A glutamate on one helix of the target, a DUF1048 domain-containing protein from Bacilli, is where hydrogen bonds from the starting nanobody's CDR1 and CDR3 loops converge. All structures here are models, and every binding effect is a prediction drawn from them, not a measurement.

Target: MVLDKISDLLAEKKDWQEMQNRAKKLPKDFYQAYRSIQKYMFKMGATDWHIFNDIIELFELAVVDGRSPAEVLGDDVATFADKLLSDNKEDWRNKYRQALNDYFAQK

Starting nanobody: QVQLVESGGGLVQAGGSLRLSCAASGRTSGIRSAGWFRQAPGKEREFVAVVLLYYGITDYAHSVKGRFTISRDNAKNTVYLQMNSLKPEDTAVYYCAVNVLSRSGGYYRYWGQGTQVTVSS

Folding the sequences together gives this model.
Amino acid sequence: MVLDKISDLLAEKKDWQEMQNRAKKLPKDFYQAYRSIQKYMFKMGATDWHIFNDIIELFELAVVDGRSPAEVLGDDVATFADKLLSDNKEDWRNKYRQALNDYFAQK
Amino acid sequence: QVQLVESGGGLVQAGGSLRLSCAASGRTSGIRSAGWFRQAPGKEREFVAVVLLYYGITDYAHSVKGRFTISRDNAKNTVYLQMNSLKPEDTAVYYCAVNVLSRSGGYYRYWGQGTQVTVSS
Repeated sequence: MVLDKISDLLAEKKDWQEMQNRAKKLPKDFYQAYRSIQKYMFKMGATDWHIFNDIIELFELAVVDGRSPAEVLGDDVATFADKLLSDNKEDWRNKYRQALNDYFAQK
Repeated sequence: QVQLVESGGGLVQAGGSLRLSCAASGRTSGIRSAGWFRQAPGKEREFVAVVLLYYGITDYAHSVKGRFTISRDNAKNTVYLQMNSLKPEDTAVYYCAVNVLSRSGGYYRYWGQGTQVTVSS
């Protein structure tokens, strides 16, 4: 049990490092925007690393299309970040609610 | 493990409209986003539109913004591309693709076979 928990923690750290390496490959202006948004989200209590992958995807698509970070994020970057945080939390809540209901629907 | 089937392509006159559909089947639970890409003869495949499925956030290439709208019907596991004010330069094979999470992040791992859109002048 302890070894299994340690193995899970090490796998999560590796996934985090690989995501951060992917973000570092972005052009400087995109990477700076990513880091600023990430810092804000951590201060706002973000715990789900999937949200950071979603941001990296939008930025990678914008890079290939020749758009700037502003063209992805809009004028109010904090509002953009808040929407992702809010929808992400609600999505996980709904998933947990469904799993709970499914447990009691089985006989 | 995910199969994508596009439909709705065809021949249309400039200024016209088409609606593309992409139906997903198989193991769809890991899909984070769905997008449309296109490839014209002799050109590289290019991004058209994406929807982040949990957030409803959409994003568009410069060349289609304001004319194309991506949307999703969660109950049908289907993504749509409404294409209005079509131009001859929109002529291409349109591909649906989904981004699924992997150990190191998400990838556009699964692609449909494409549907031809031809816009005549």

That glutamate is target E57, flanked by acidic D54 and hydrophobic L58 and L61. Numbering is sequential along each chain, not by an antibody scheme. Residues belong to the binder unless marked as the target's. Each step makes substitutions in the parent, the best design so far.

## Step 1

Y54 rests on target D91, N99 hydrogen-bonds to target E57, and R109 has no stable partner. What does Y54K+N99R+R109Y do?

Result: The variant is predicted to bind much more tightly and becomes the parent. R99 forms salt bridges with target D54 and E57, while K54 and Y109 only graze the surface. Pairing arginine with neighboring acids probably helps, though it is not tested alone.

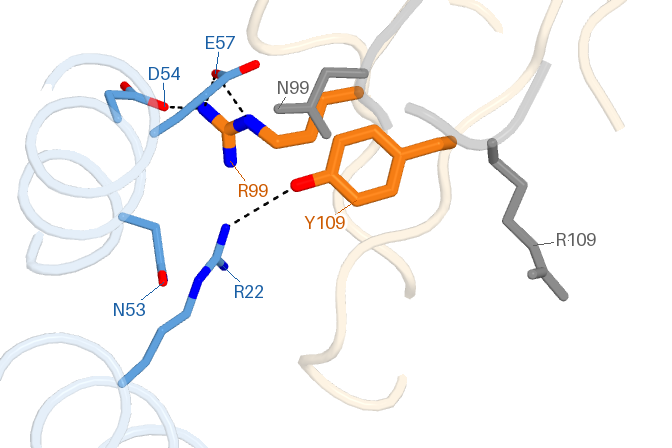
N99R and R109Y near target R22, D54 and E57, with old side chains gray, new ones orange and target residues blue. These views use one predicted model apiece and draw its polar contacts as dashes; a bond that most other predictions lack is treated as absent in the text.

## Step 2

S33 and R99 engage target E57, and Y107 hydrogen-bonds to target N53. How does S33E+R99P+Y107W fare?

Result: It is predicted to bind far more weakly, with no reliable docked arrangement. Removing a positive charge and adding a negative one near target E57 may be responsible.

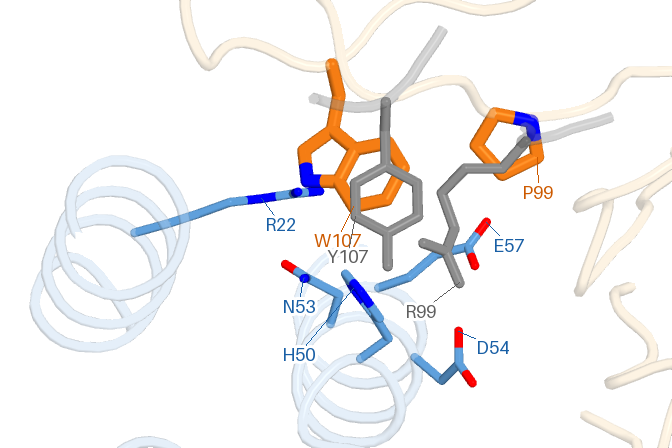
Y107W and R99P overlaid on the parent's pose, near target N53, D54 and E57.

## Step 3

D59 pairs with target R67, G105 brushes target D15, and Y109 brushes target R22 and E57. What follows from D59E+G105N+Y109D?

Result: Predicted binding weakens. E59 keeps the salt bridge, N105 gains a backbone hydrogen bond to target R22, and D109 has no partner. Y107 loses target N53, a possible but uncertain cause.

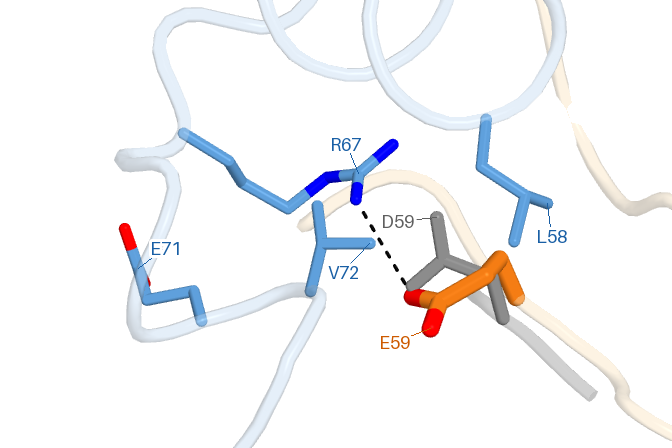
D59E beside target L58 and R67.

## Step 4

Y55 lies against target I51, L84 and D87, R99 bridges target D54 and E57, G106 is free, and Y107 meets target N53. What about Y55Q+R99E+G106N+Y107V?

Result: This design is predicted to bind much more weakly, and its placement is uncertain. Glutamate at 99 would face two acids, making repulsion plausible.

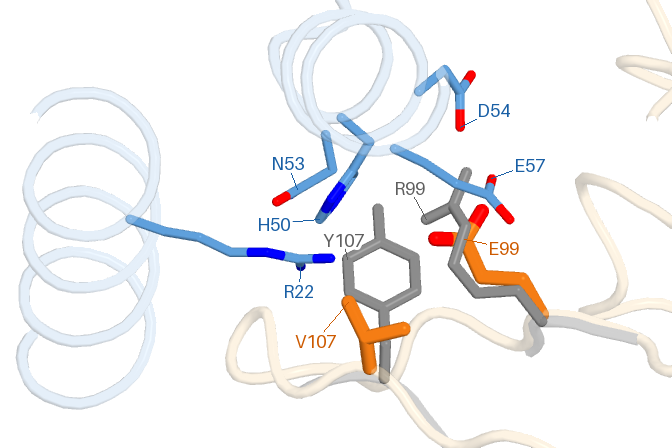
R99E and Y107V overlaid on the parent's pose, near target N53, D54 and E57.

## Step 5

K54 and Y109 barely reach the target, R99 spans target D54 and E57, and L101 leans on target H50. How does K54N+R99K+L101M+Y109K compare?

Result: The variant is expected to bind more weakly. K99 keeps target E57 but loses D54 and approaches positive target R22, while M101 leaves target H50. Arginine's broader charged group may span the acids better.

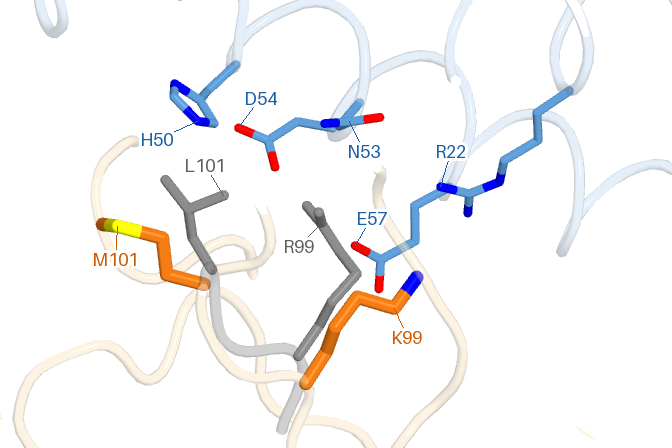
R99K and L101M near target R22, H50, D54 and E57.

## Step 6

L52 contacts target D54 and L58, I57 sits against target F80, K83 and L84, and G106 is free. What is the effect of L52N+I57W+G106A?

Result: It is predicted to bind far more weakly, without a dependable pose. Polar asparagine and bulky tryptophan may both fit this largely hydrophobic patch poorly.

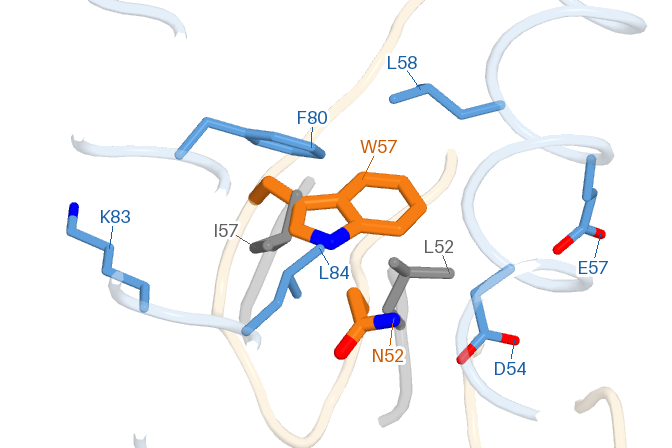
I57W and L52N near target L58, F80 and L84.

## Step 7

Y55 touches target I51, L84 and D87, L101 touches target H50, and S104 and G105 skim target D15. Where does Y55K+L101I+S104N+G105S land?

Result: Predicted binding is about the same, so the parent stays. K55 lies along target K83 and L84 and hydrogen-bonds to the target S86 backbone, while I101 retains target H50. Lysine's long carbon chain may partly replace the ring.

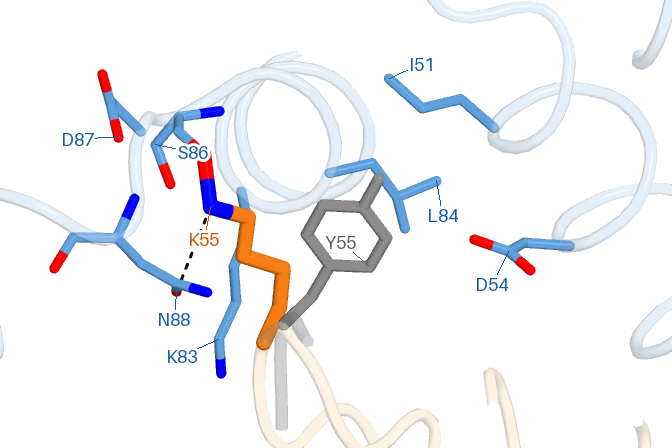
Y55K near target K83, L84 and S86.

## Step 8

Y55 and I57 share target L84, and S104 skims target D15. What happens with Y55F+I57V+S104L?

Result: The variant is predicted to bind about as tightly and is not kept. F55 holds target I51 and L84, suggesting the hydroxyl is dispensable. V57 retains only target K83, at no evident net cost.

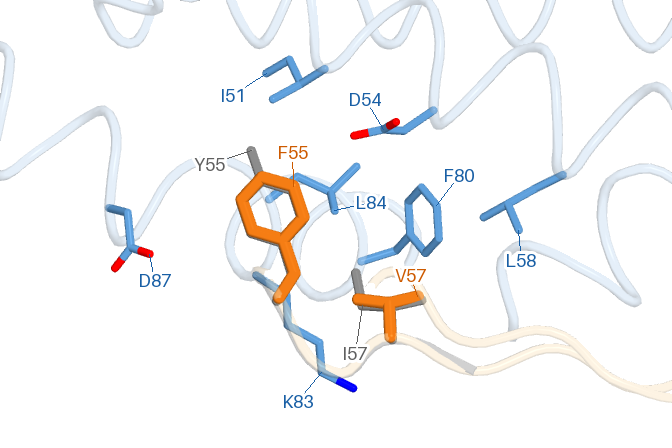
Y55F and I57V near target I51, K83 and L84.

## Step 9

L53, R103 and G106 have no lasting target contacts, and Y109 only brushes target R22 and E57. What does L53I+R103P+G106K+Y109D bring?

Result: This design is predicted to bind more tightly and becomes the parent. The new residues hardly touch the target, but Y107 shifts from target N53 to E60, and Y108 hydrogen-bonds to target E57. The gain may be indirect, perhaps from proline shaping CDR3.

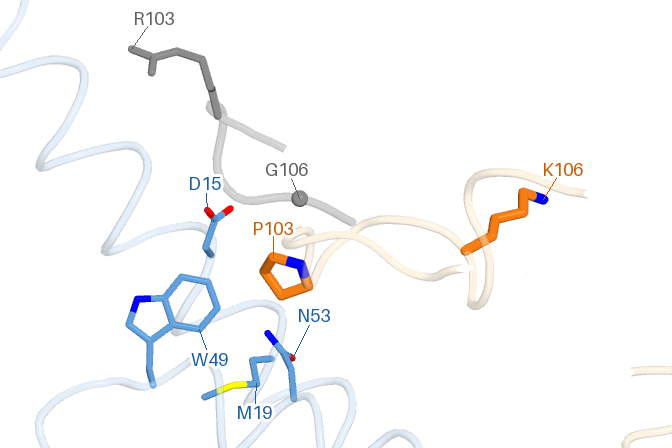
R103P and G106K near target D15 and N53, with the earlier binder overlaid on the variant's pose.

## Step 10

L52 contacts target D54 and L58, G56 is free, and Y107 hydrogen-bonds to target E60. How does L52V+G56R+Y107F perform?

Result: Predicted binding is much weaker. V52 keeps the same partners, and R56 grazes target K83 and D87. F107 still lies against target E60 but cannot hydrogen-bond to it, which may contribute, as may losing glycine's flexibility.

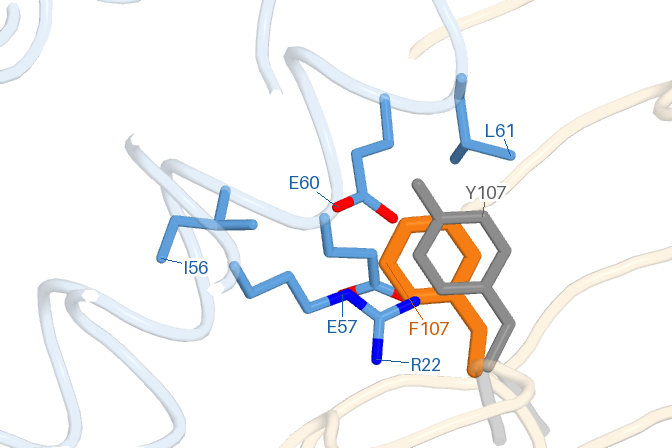
Y107F beside target E57, E60 and L61.

## Step 11

R99 bridges target D54 and E57, L101 rests on target H50, and P103 skims target R22 and N53. What comes of R99N+L101Y+P103R?

Result: It is predicted to bind more weakly. N99 scarcely reaches target E57, and Y101 and R103 find no steady partners. The missing salt bridges are a likely factor.

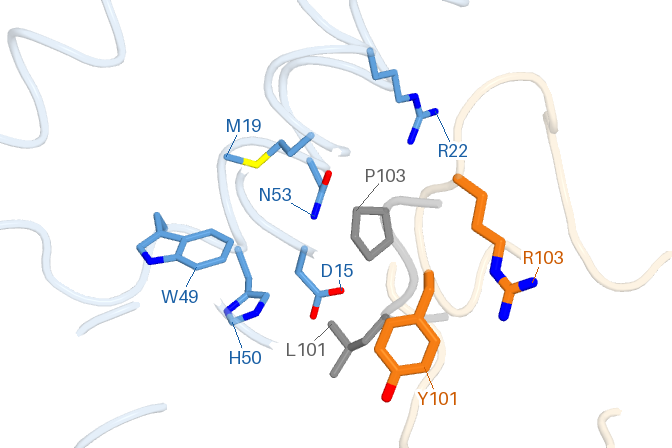
P103R and L101Y near target R22, H50 and N53.

## Step 12

I57 contacts target F80, K83 and L84, D59 pairs with target R67, and Y107 meets target E60. What does I57L+D59G+Y107R change?

Result: The variant is predicted to bind far more weakly, with no trustworthy pose. Glycine cannot keep the salt bridge and arginine lacks tyrosine's ring, so either could matter.

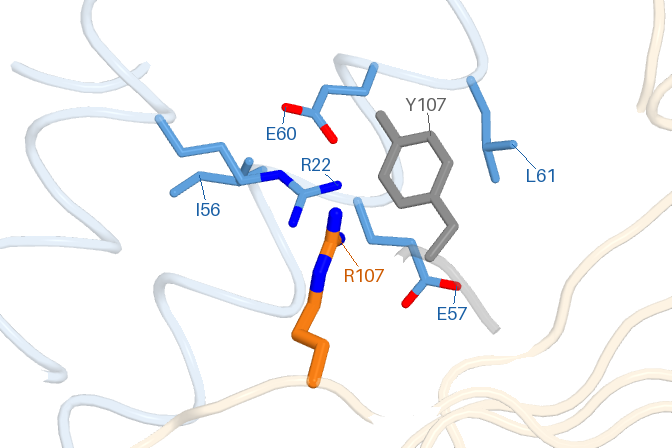
Y107R overlaid on the parent's pose, near target R22, E57 and E60.

## Step 13

R32 engages target H50 and D54, L52 target D54 and L58, and Y107 target E60, while P103 barely makes contact. What about R32G+L52M+P103H+Y107L?

Result: The design is expected to bind much more weakly. G32 loses both partners and L107 moves to target R22, although M52 keeps its contacts. Losing bonds to two target acids probably hurts.

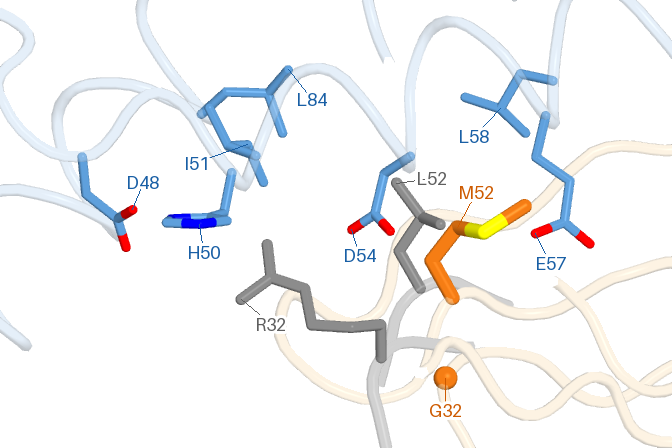
L52M and R32G near target H50, D54 and L58.

## Step 14

K54 now pairs with target D91, P103 skims the surface, and S104 and Y107 hydrogen-bond to target E18 and E60, respectively. How does K54S+P103R+S104D+Y107R fare?

Result: Predicted binding falls sharply. S54 loses the salt bridge, D104 loses target E18, and R107 bonds to the backbone of target E60 without pairing charges. Poorer complementarity with these acids is a plausible cause.

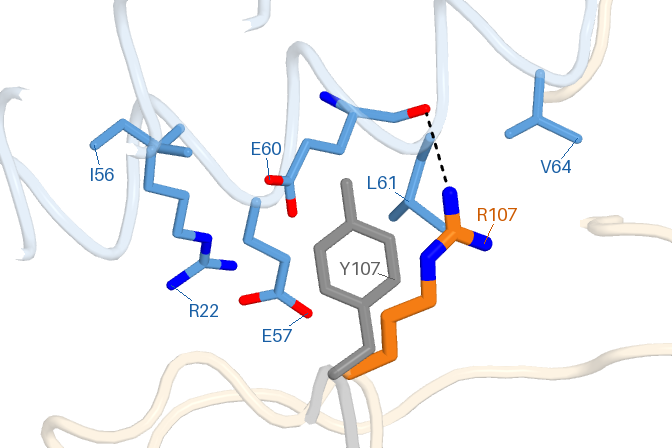
Y107R near target E57, E60 and L61.

## Step 15

Y55 rests on target L84, L101 on target H50, Y107 on target E60 and Y108 on target E57. What follows from Y55K+L101F+Y107T+Y108S?

Result: It is predicted to bind more weakly. K55 and F101 keep their partners, but T107 and S108 lose contact. Y55K was tolerated in step 7, so suspicion falls mainly on these short hydroxyl side chains.

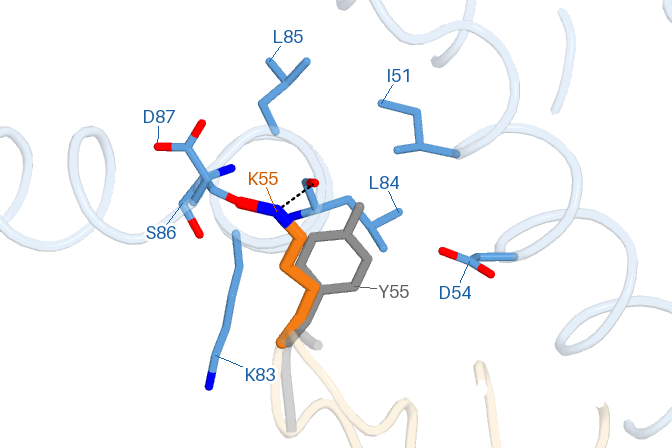
Y55K near target L84 and S86.

## Step 16

I53 is free, K54 engages target D87 and D91, L101 touches target H50, and P103 skims target R22 and N53. How does I53L+K54N+L101Y+P103R compare?

Result: The variant is predicted to bind more weakly. N54 loses contact, Y101 moves to target N53, and R99 trades target D54 and E57 for E60, near target R22. Even a retained arginine seems to depend on its surroundings.

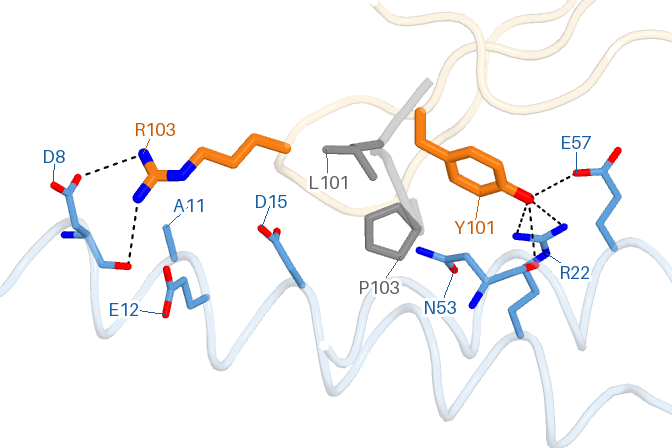
L101Y and P103R near target D15, R22 and N53.

## Step 17

S33 and R99 both reach target E57, Y55 touches target L84, and Y107 touches target E60. What does S33R+Y55W+R99S+Y107D do?

Result: Predicted binding weakens. R33 takes over the salt bridges to target D54 and E57, and W55 covers target I51 and L84. D107 pairs with target R22 but sits near target E57 and E60, where repulsion may outweigh that gain.

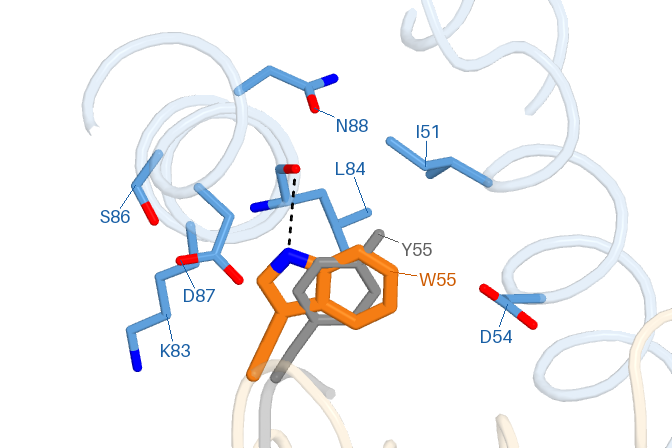
Y55W near target I51 and L84.

## Step 18

R32 and L52 meet target D54, while S33 and Y107 hydrogen-bond to target E57 and E60, respectively. What is the effect of R32W+S33R+L52N+Y107L?

Result: It is predicted to bind far more weakly, and no convincing pose emerges. Several established contacts are disturbed together, so the cause cannot be singled out.

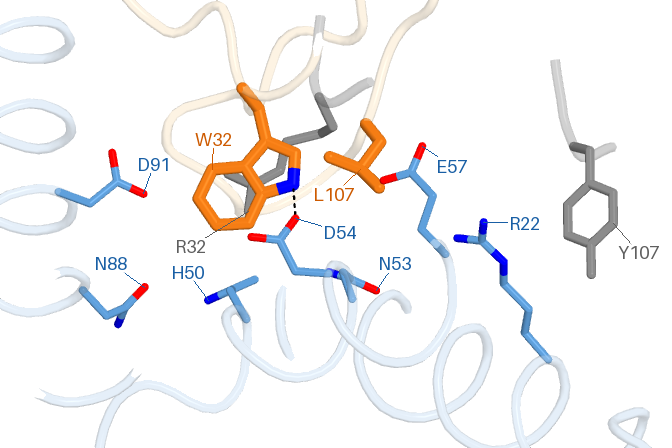
R32W and Y107L near target H50, D54 and E57.

## What the target wants

The best design comes from step 9. It differs from the start by L53I+Y54K+N99R+R103P+G106K+R109D and is predicted to bind much more tightly, with a confidently modelled interface.

Final nanobody: QVQLVESGGGLVQAGGSLRLSCAASGRTSGIRSAGWFRQAPGKEREFVAVVLIKYGITDYAHSVKGRFTISRDNAKNTVYLQMNSLKPEDTAVYYCAVRVLSPSGKYYDYWGQGTQVTVSS

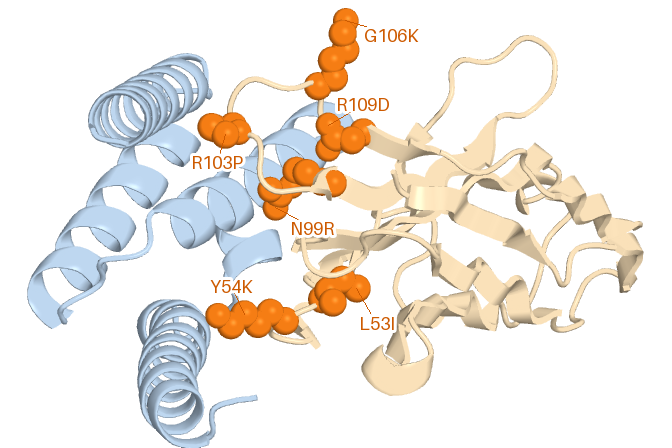
The final complex, with the target pale blue, the binder pale orange and substituted side chains as orange spheres.

The predictions favor positive charges and hydrogen-bond donors facing the target's acids: R32 and R99 at target D54, S33, R99 and Y108 at target E57, Y107 at target E60, and K54 at target D91. D59 supplies the opposite charge for target R67.

They also favor hydrophobic cover: F37, F47 and V50 over target L61, L52 against target L58, Y55 and I57 on target L84, and leucine or isoleucine at 101 against target H50. Position 55 appears comparatively tolerant.

Because substitutions always came in groups, individual preferences remain inferences. Still, every variant replacing L52, R99 or Y107 is predicted to bind more weakly. The predictions argue against acids at 99 or 107, a polar residue at 52, and small side chains in place of R32 or the CDR3 tyrosines at 107 and 108.